# A helical minibinder against a peptidase M15A domain protein

The target was a protein containing a peptidase M15A C-terminal domain. Its binding site consisted mostly of loops, with parts of nearby strands and helices, and mixed aromatic, polar and charged side chains.

Target sequence: MQLTENFNKSEFECKDGSVMPYSVLQNVKELAKNLQVLRDYLGVPITLTNGYRSPHYNDVVLPSRGYKTSKNSQHKKGKAGDIKAQGKSPLQVKSAIEHLIATGKMKQGGVGIYKTFIHYDIRGYRARWDYR

The starting binder had 83 residues and three helices: MSSSSRASNLSAAERARLRRVRREQMRRLRRAARRNGKSGRIPPIEDEFRDRVAAALDGGDLTVDEMVEAQRSAAAAILRSLQ

All structures and binding outcomes here were predicted, with no measurement behind them. Each trial made one or more swaps in the binder and was compared with the reference, the best design up to that point.

## Helices 1 and 3 at the target's tail

Trial 1 combined Leu18Ile, Arg22Tyr and Gln71Asn, and the target was predicted to be held far more weakly. Binder Arg22 had hydrogen-bonded to the backbone of target Tyr131 and Arg132, while binder Gln71 had hydrogen-bonded to Tyr131 and lain against it. Binder Leu18 had only grazed target Asp130. The variant could not be placed reliably, perhaps because tyrosine lacks arginine's flexible donor group and asparagine lacks glutamine's reach.

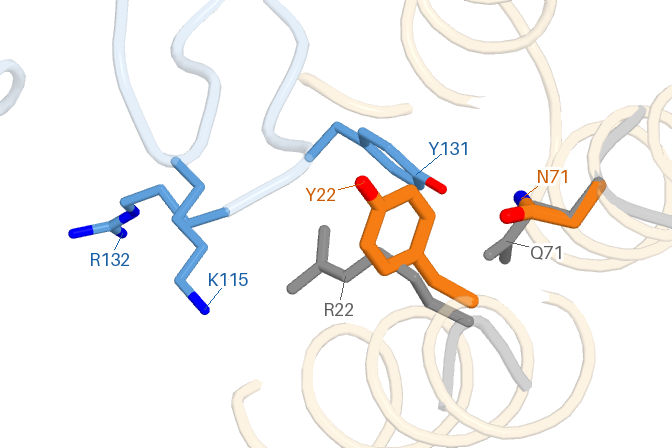
Arg22Tyr and Gln71Asn laid onto the reference pose by target Lys115, Tyr131 and Arg132, with old side chains gray, new ones orange and target residues blue. These views use one predicted model apiece and draw its polar contacts as dashes; only those that persist from model to model count as bonds in the text.

## Helix 2 and its surroundings

In trial 2, what Arg50Val and Arg52His did to predicted binding was strengthen it greatly. Binder Arg50 had made no lasting contact, whereas valine rested on target Phe117. Binder His52 kept the arginine's contact with target Tyr67 but gave up its hydrogen bonds to the backbone of Arg65 and Gly66. The new hydrophobic contact plausibly helped, as might shedding positive charge near a lysine- and arginine-rich surface. Neither swap was tested alone, and both entered the reference.

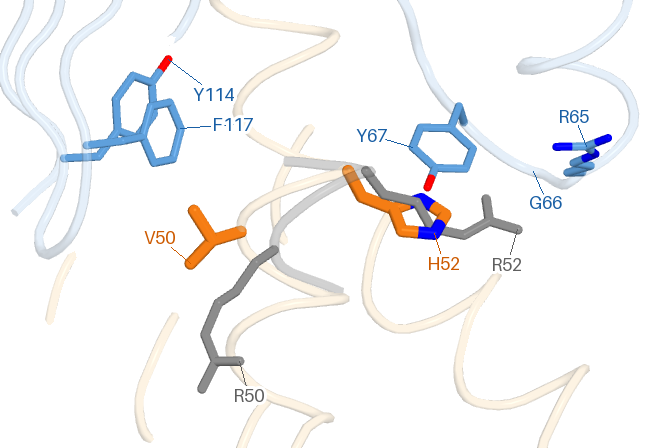
Arg50Val and Arg52His with target Arg65, Gly66, Tyr67, Tyr114 and Phe117.

When trial 3 introduced Ala54Glu, Asp58Ser and Glu69Asp, modelled binding weakened sharply, and no dependable pose emerged. Binder Asp58 had formed a salt bridge with target Arg53 and a hydrogen bond with His119, and a short, neutral serine could not supply that bridge. Position 54 also put a charge where alanine had lain against target Tyr114. Binder Glu69, which had only brushed target Lys68, seemed the least likely cause.

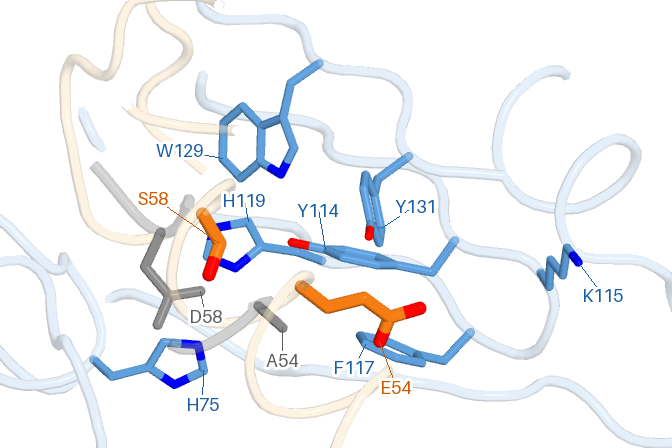
Asp58Ser and Ala54Glu laid onto the reference pose near target His75, Tyr114, Phe117 and His119.

With Arg22Tyr and Arg80Pro in trial 4, computed binding fell steeply and the binder's placement became uncertain. Binder Arg22 had leaned on target Tyr131, though close to the like charge of Lys115. Binder Arg80 had scarcely reached target Gly66, but proline lacks a backbone hydrogen-bond donor and may have disturbed helix 3.

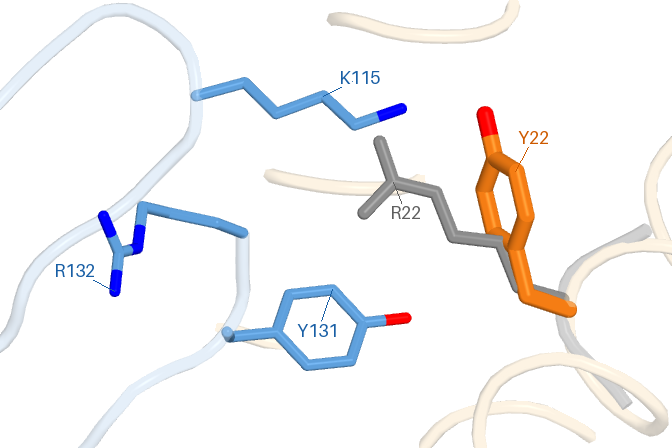
Arg22Tyr laid onto the reference pose beside target Lys115, Tyr131 and Arg132.

Once Ala54Val and Gly59Tyr were introduced in trial 5, the predicted interaction weakened greatly, leaving no trustworthy pose. Binder Ala54 had sat against target Tyr114, and the backbone of binder Gly59 had hydrogen-bonded to target Arg123. Both swaps added bulk where room may have been scarce, and glycine also permits turns that other residues resist.

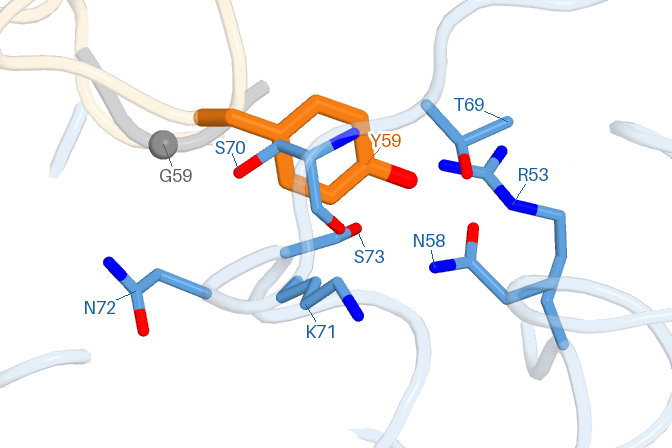
Gly59Tyr laid onto the reference pose near target Arg53, Ser70, Asn72 and Ser73.

In trial 6, the Leu57Val variant's predicted affinity sank below the reference. Binder Leu57 had touched target Tyr114, Trp129 and Tyr131, and the shorter valine reached only the tyrosines. Next door, binder Asp58 lost its contacts with target His75 and His119, which suggested that leucine helped to seat its neighbour.

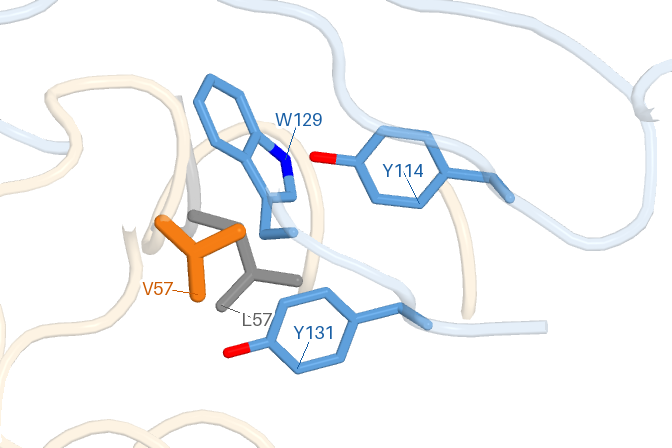
Leu57Val with target Tyr114, Trp129 and Tyr131.

Trial 7 paired Leu57Phe with Ala70Val, and the target was expected to be held much more loosely. No reliable pose was found. A rigid ring may have fitted poorly among the target aromatics that had accommodated leucine. Binder Ala70 had only skimmed target Lys68, but valine is less suited to a helix and could have contributed.

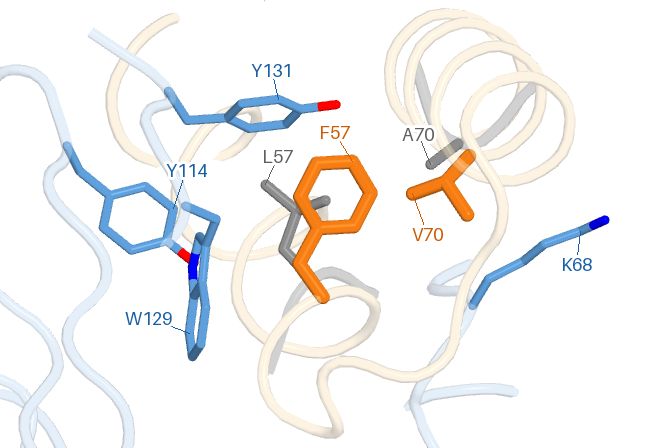
Leu57Phe and Ala70Val with target Lys68, Tyr114, Trp129 and Tyr131.

What Ser8Glu and Ala54Tyr did in trial 8 was weaken predicted binding severely, with no convincing pose. Binder Ser8 had hydrogen-bonded to the backbone of target Arg128, and binder Ala54 had rested on target Tyr114. Glutamate, valine and tyrosine at position 54 had now all accompanied large losses. That suggested a tight space, although each had come with other swaps.

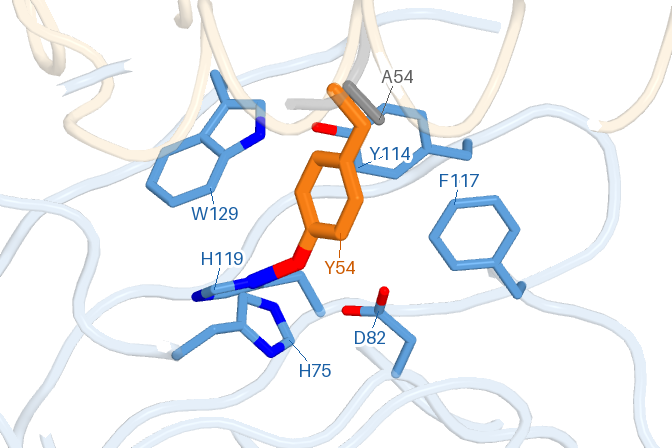
Ala54Tyr among target His75, Tyr114, Phe117, His119 and Trp129.

When Ala55Pro and Asp58Leu entered in trial 9, modelled binding dropped far below the reference and the pose was left unresolved. Binder Ala55 had shared a backbone hydrogen bond with target Ser70, which a proline-distorted helix might not preserve. Leucine at 58 was close to aspartate in size but had no charge to offer target Arg53.

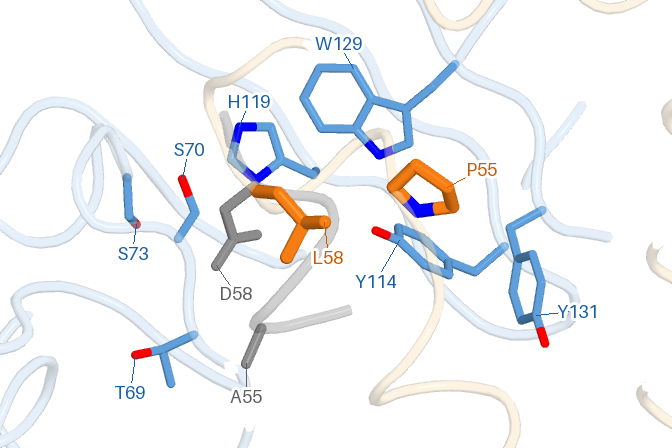
Asp58Leu and Ala55Pro laid onto the reference pose near target Thr69, Ser70, Ser73 and His119.

With Asp51Leu, Ala55Leu and Ala56Glu in trial 10, predicted binding weakened. Locally, contact grew: binder Leu51 settled on target Tyr67, and binder Glu56 on target Lys68, both previously just grazed. Binder Leu55 added target Leu62 and Tyr67 while keeping the bond to Ser70. However, binder Ser8 left target Arg128 and binder Val50 left target Phe117, so the extra bulk may have cost contacts elsewhere.

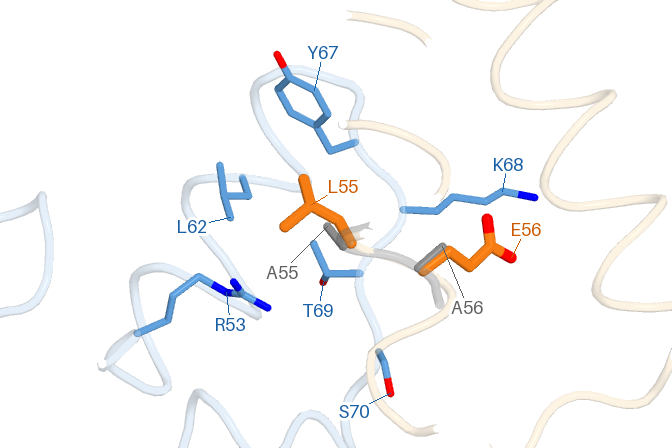
Ala55Leu and Ala56Glu with target Leu62, Tyr67, Lys68, Thr69 and Ser70.

## Both sides of the loop after helix 2

Once Leu62Gln was introduced in trial 11, the computed interaction strengthened, and this variant became the reference. Binder Leu62 had had no stable partner, and glutamine only brushed target Ser70. Binder Glu69 gained contact with target Lys68, while binder Leu57 lost target Tyr114 and Trp129, and binder Asp58 lost its bond to target His119. A polar residue may have suited this loop better, but the contacts did not explain the gain.

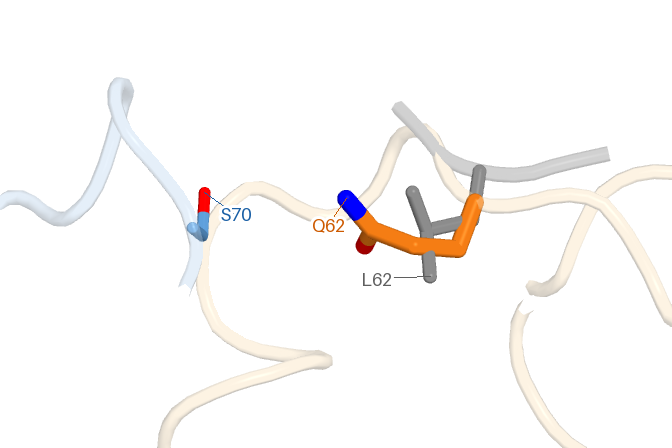
Leu62Gln beside target Ser70.

Trial 12 repeated Leu57Val, and the variant's predicted affinity fell far below the new reference. Valine touched target Tyr131 just as leucine had, but the pose shifted. Binder Arg22 lost target Tyr131, binder Asp58 lost target His75, and binder Gly59 lost its bond to target Arg123. As in trial 6, leucine appeared to matter for positioning other residues.

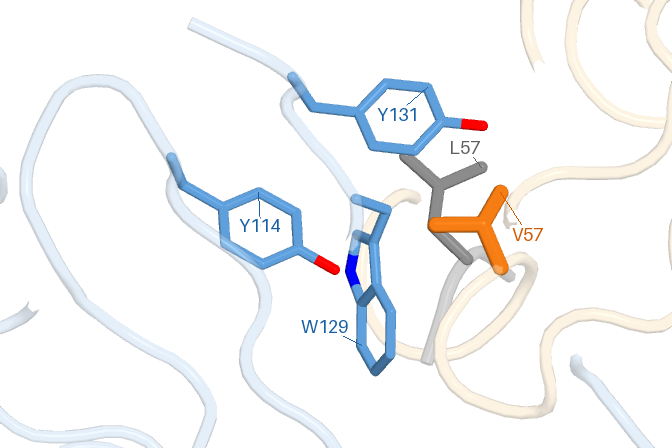
Leu57Val with target Tyr114, Trp129 and Tyr131.

## The flanking helices and central contacts

Trial 13 brought Ala7Ile and Arg80Tyr, and the target was predicted to be held far less tightly. Isoleucine kept binder Ala7's contact with target Trp129. Binder Arg80 had by then hydrogen-bonded to the backbone of target Arg65, whereas tyrosine found no steady partner. That lost bond was a plausible cause, though it was not isolated.

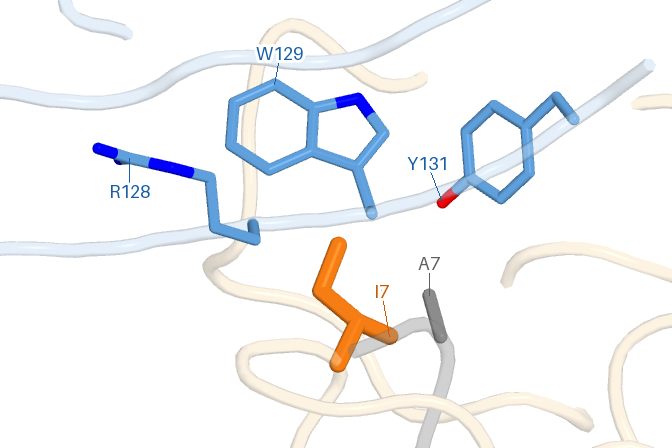
Ala7Ile with target Arg128, Trp129 and Tyr131.

In trial 14, what Met67Val alone did to modelled binding was weaken it greatly, leaving no credible pose. Binder Met67 had lain against target Tyr131. Methionine is long and flexible enough to mould to a ring, while the short, branched valine may have fallen short or unsettled helix 3.

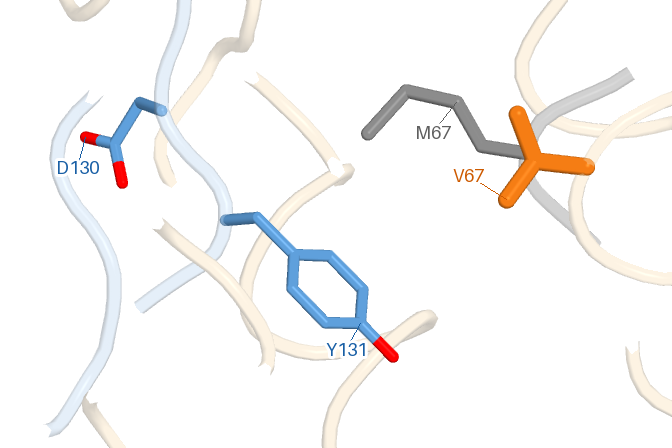
Met67Val laid onto the reference pose beside target Asp130 and Tyr131.

When trial 15 introduced Arg22Ser and Gly59Arg, predicted binding declined steeply and the binder could not be placed with confidence. Serine was probably too short to repeat binder Arg22's bonds to the backbone of target Tyr131 and Arg132. Binder Gly59 had bonded through its backbone to target Ser70 and Arg123, and arginine brought bulk and positive charge into that already basic spot.

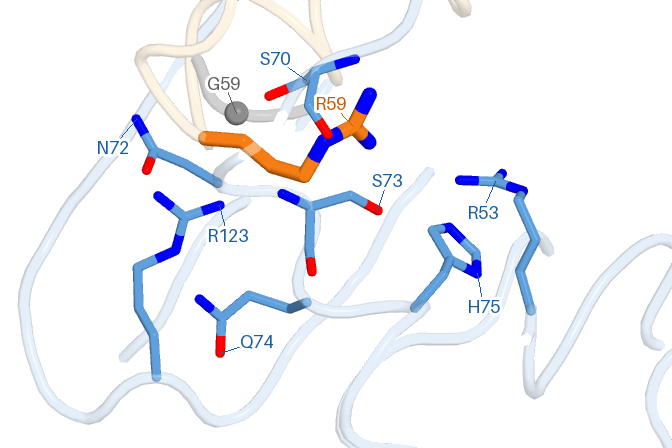
Gly59Arg laid onto the reference pose near target Arg53, Ser70, Ser73 and Arg123.

With Ala56Asn and Met67Arg in trial 16, computed binding was far weaker, again without a reliable pose. Binder Ala56 had touched target Lys68, and asparagine is a poorer helix former. Arginine at 67 had length but added charge, so this trial and trial 14 were consistent with a need for a long, nonpolar side chain near target Tyr131.

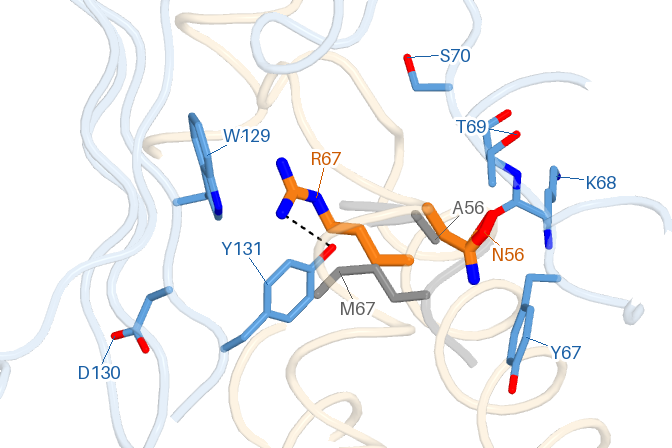
Ala56Asn and Met67Arg laid onto the reference pose near target Lys68, Trp129 and Tyr131.

Once Val50Glu and Asp58Pro were introduced in trial 17, the predicted interaction weakened greatly. Binder Glu50 merely skimmed target Phe117, where valine had packed. Binder Pro58 touched target Ser70 and Ser73 but lost the salt bridge to Arg53 and the hydrogen bonds to Ser73 and Arg123. Both swaps seemed to replace well-matched chemistry with a poorer fit.

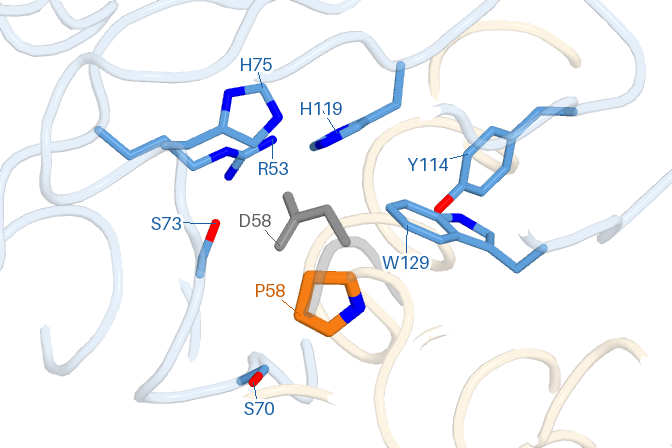
Asp58Pro with target Arg53, Ser70, Ser73, His75 and His119.

In trial 18, the affinity of the variant with Glu24Arg, Asn36His and Pro44Glu was predicted to rise above the reference, and all three swaps were kept. None of these positions touched the target steadily, before or after. Binder Arg15 gained a salt bridge with target Asp130, though near the like charge of Arg132. Meanwhile, binder Glu48, Met67 and Glu69 lost their contacts with target Tyr67, Tyr131 and Lys68, respectively. Any benefit was presumably indirect and could not be assigned to one swap.

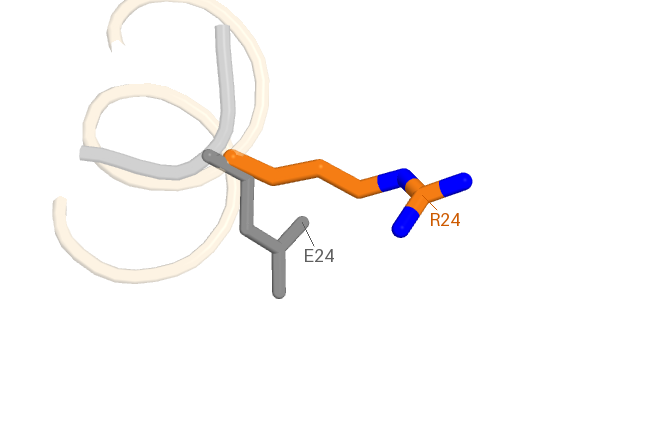
Glu24Arg, with no target residue near enough to be drawn.

## The whole interface

The best design came from trial 18 and carried Glu24Arg, Asn36His, Pro44Glu, Arg50Val, Arg52His and Leu62Gln. It was predicted to bind far better than the start, with a confidently modelled interface.

Final sequence: MSSSSRASNLSAAERARLRRVRRRQMRRLRRAARRHGKSGRIPEIEDEFVDHVAAALDGGDQTVDEMVEAQRSAAAAILRSLQ

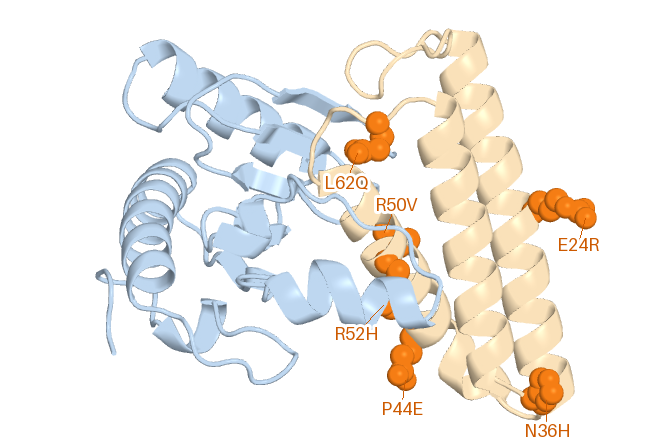
The final complex, with the target pale blue, the binder pale orange and side chains that differ from the start as orange spheres.

The predictions favored an interface centred on binder helix 2. That meant aspartate at 58 facing target Arg53, Ser73 and His119, followed by glycine at 59, whose backbone met target Ser70 and Arg123. The target's aromatics suited modest nonpolar side chains: valine at 50 on Phe117, alanine at 54 on Tyr114, and leucine at 57 on Tyr114 and Tyr131. Binder Ala55 supplied a backbone bond to target Ser70, and binder His52 lay on target Tyr67.

Around that centre, the favored design used binder Arg15 for target Asp130, binder Arg22 and Gln71 for target Tyr131, and binder Arg80 for the backbone of target Arg65. Glutamine was preferred to leucine at 62, and methionine to valine at 67, even though Met67's direct contact did not persist.

The clearest swaps to avoid were Leu57Val and Met67Val, each tested alone. Combined swaps also argued, less firmly, against bulk at 54 or 59, loss of the charge at 58, replacement of Arg22 or Arg80, and proline within the contacting helices.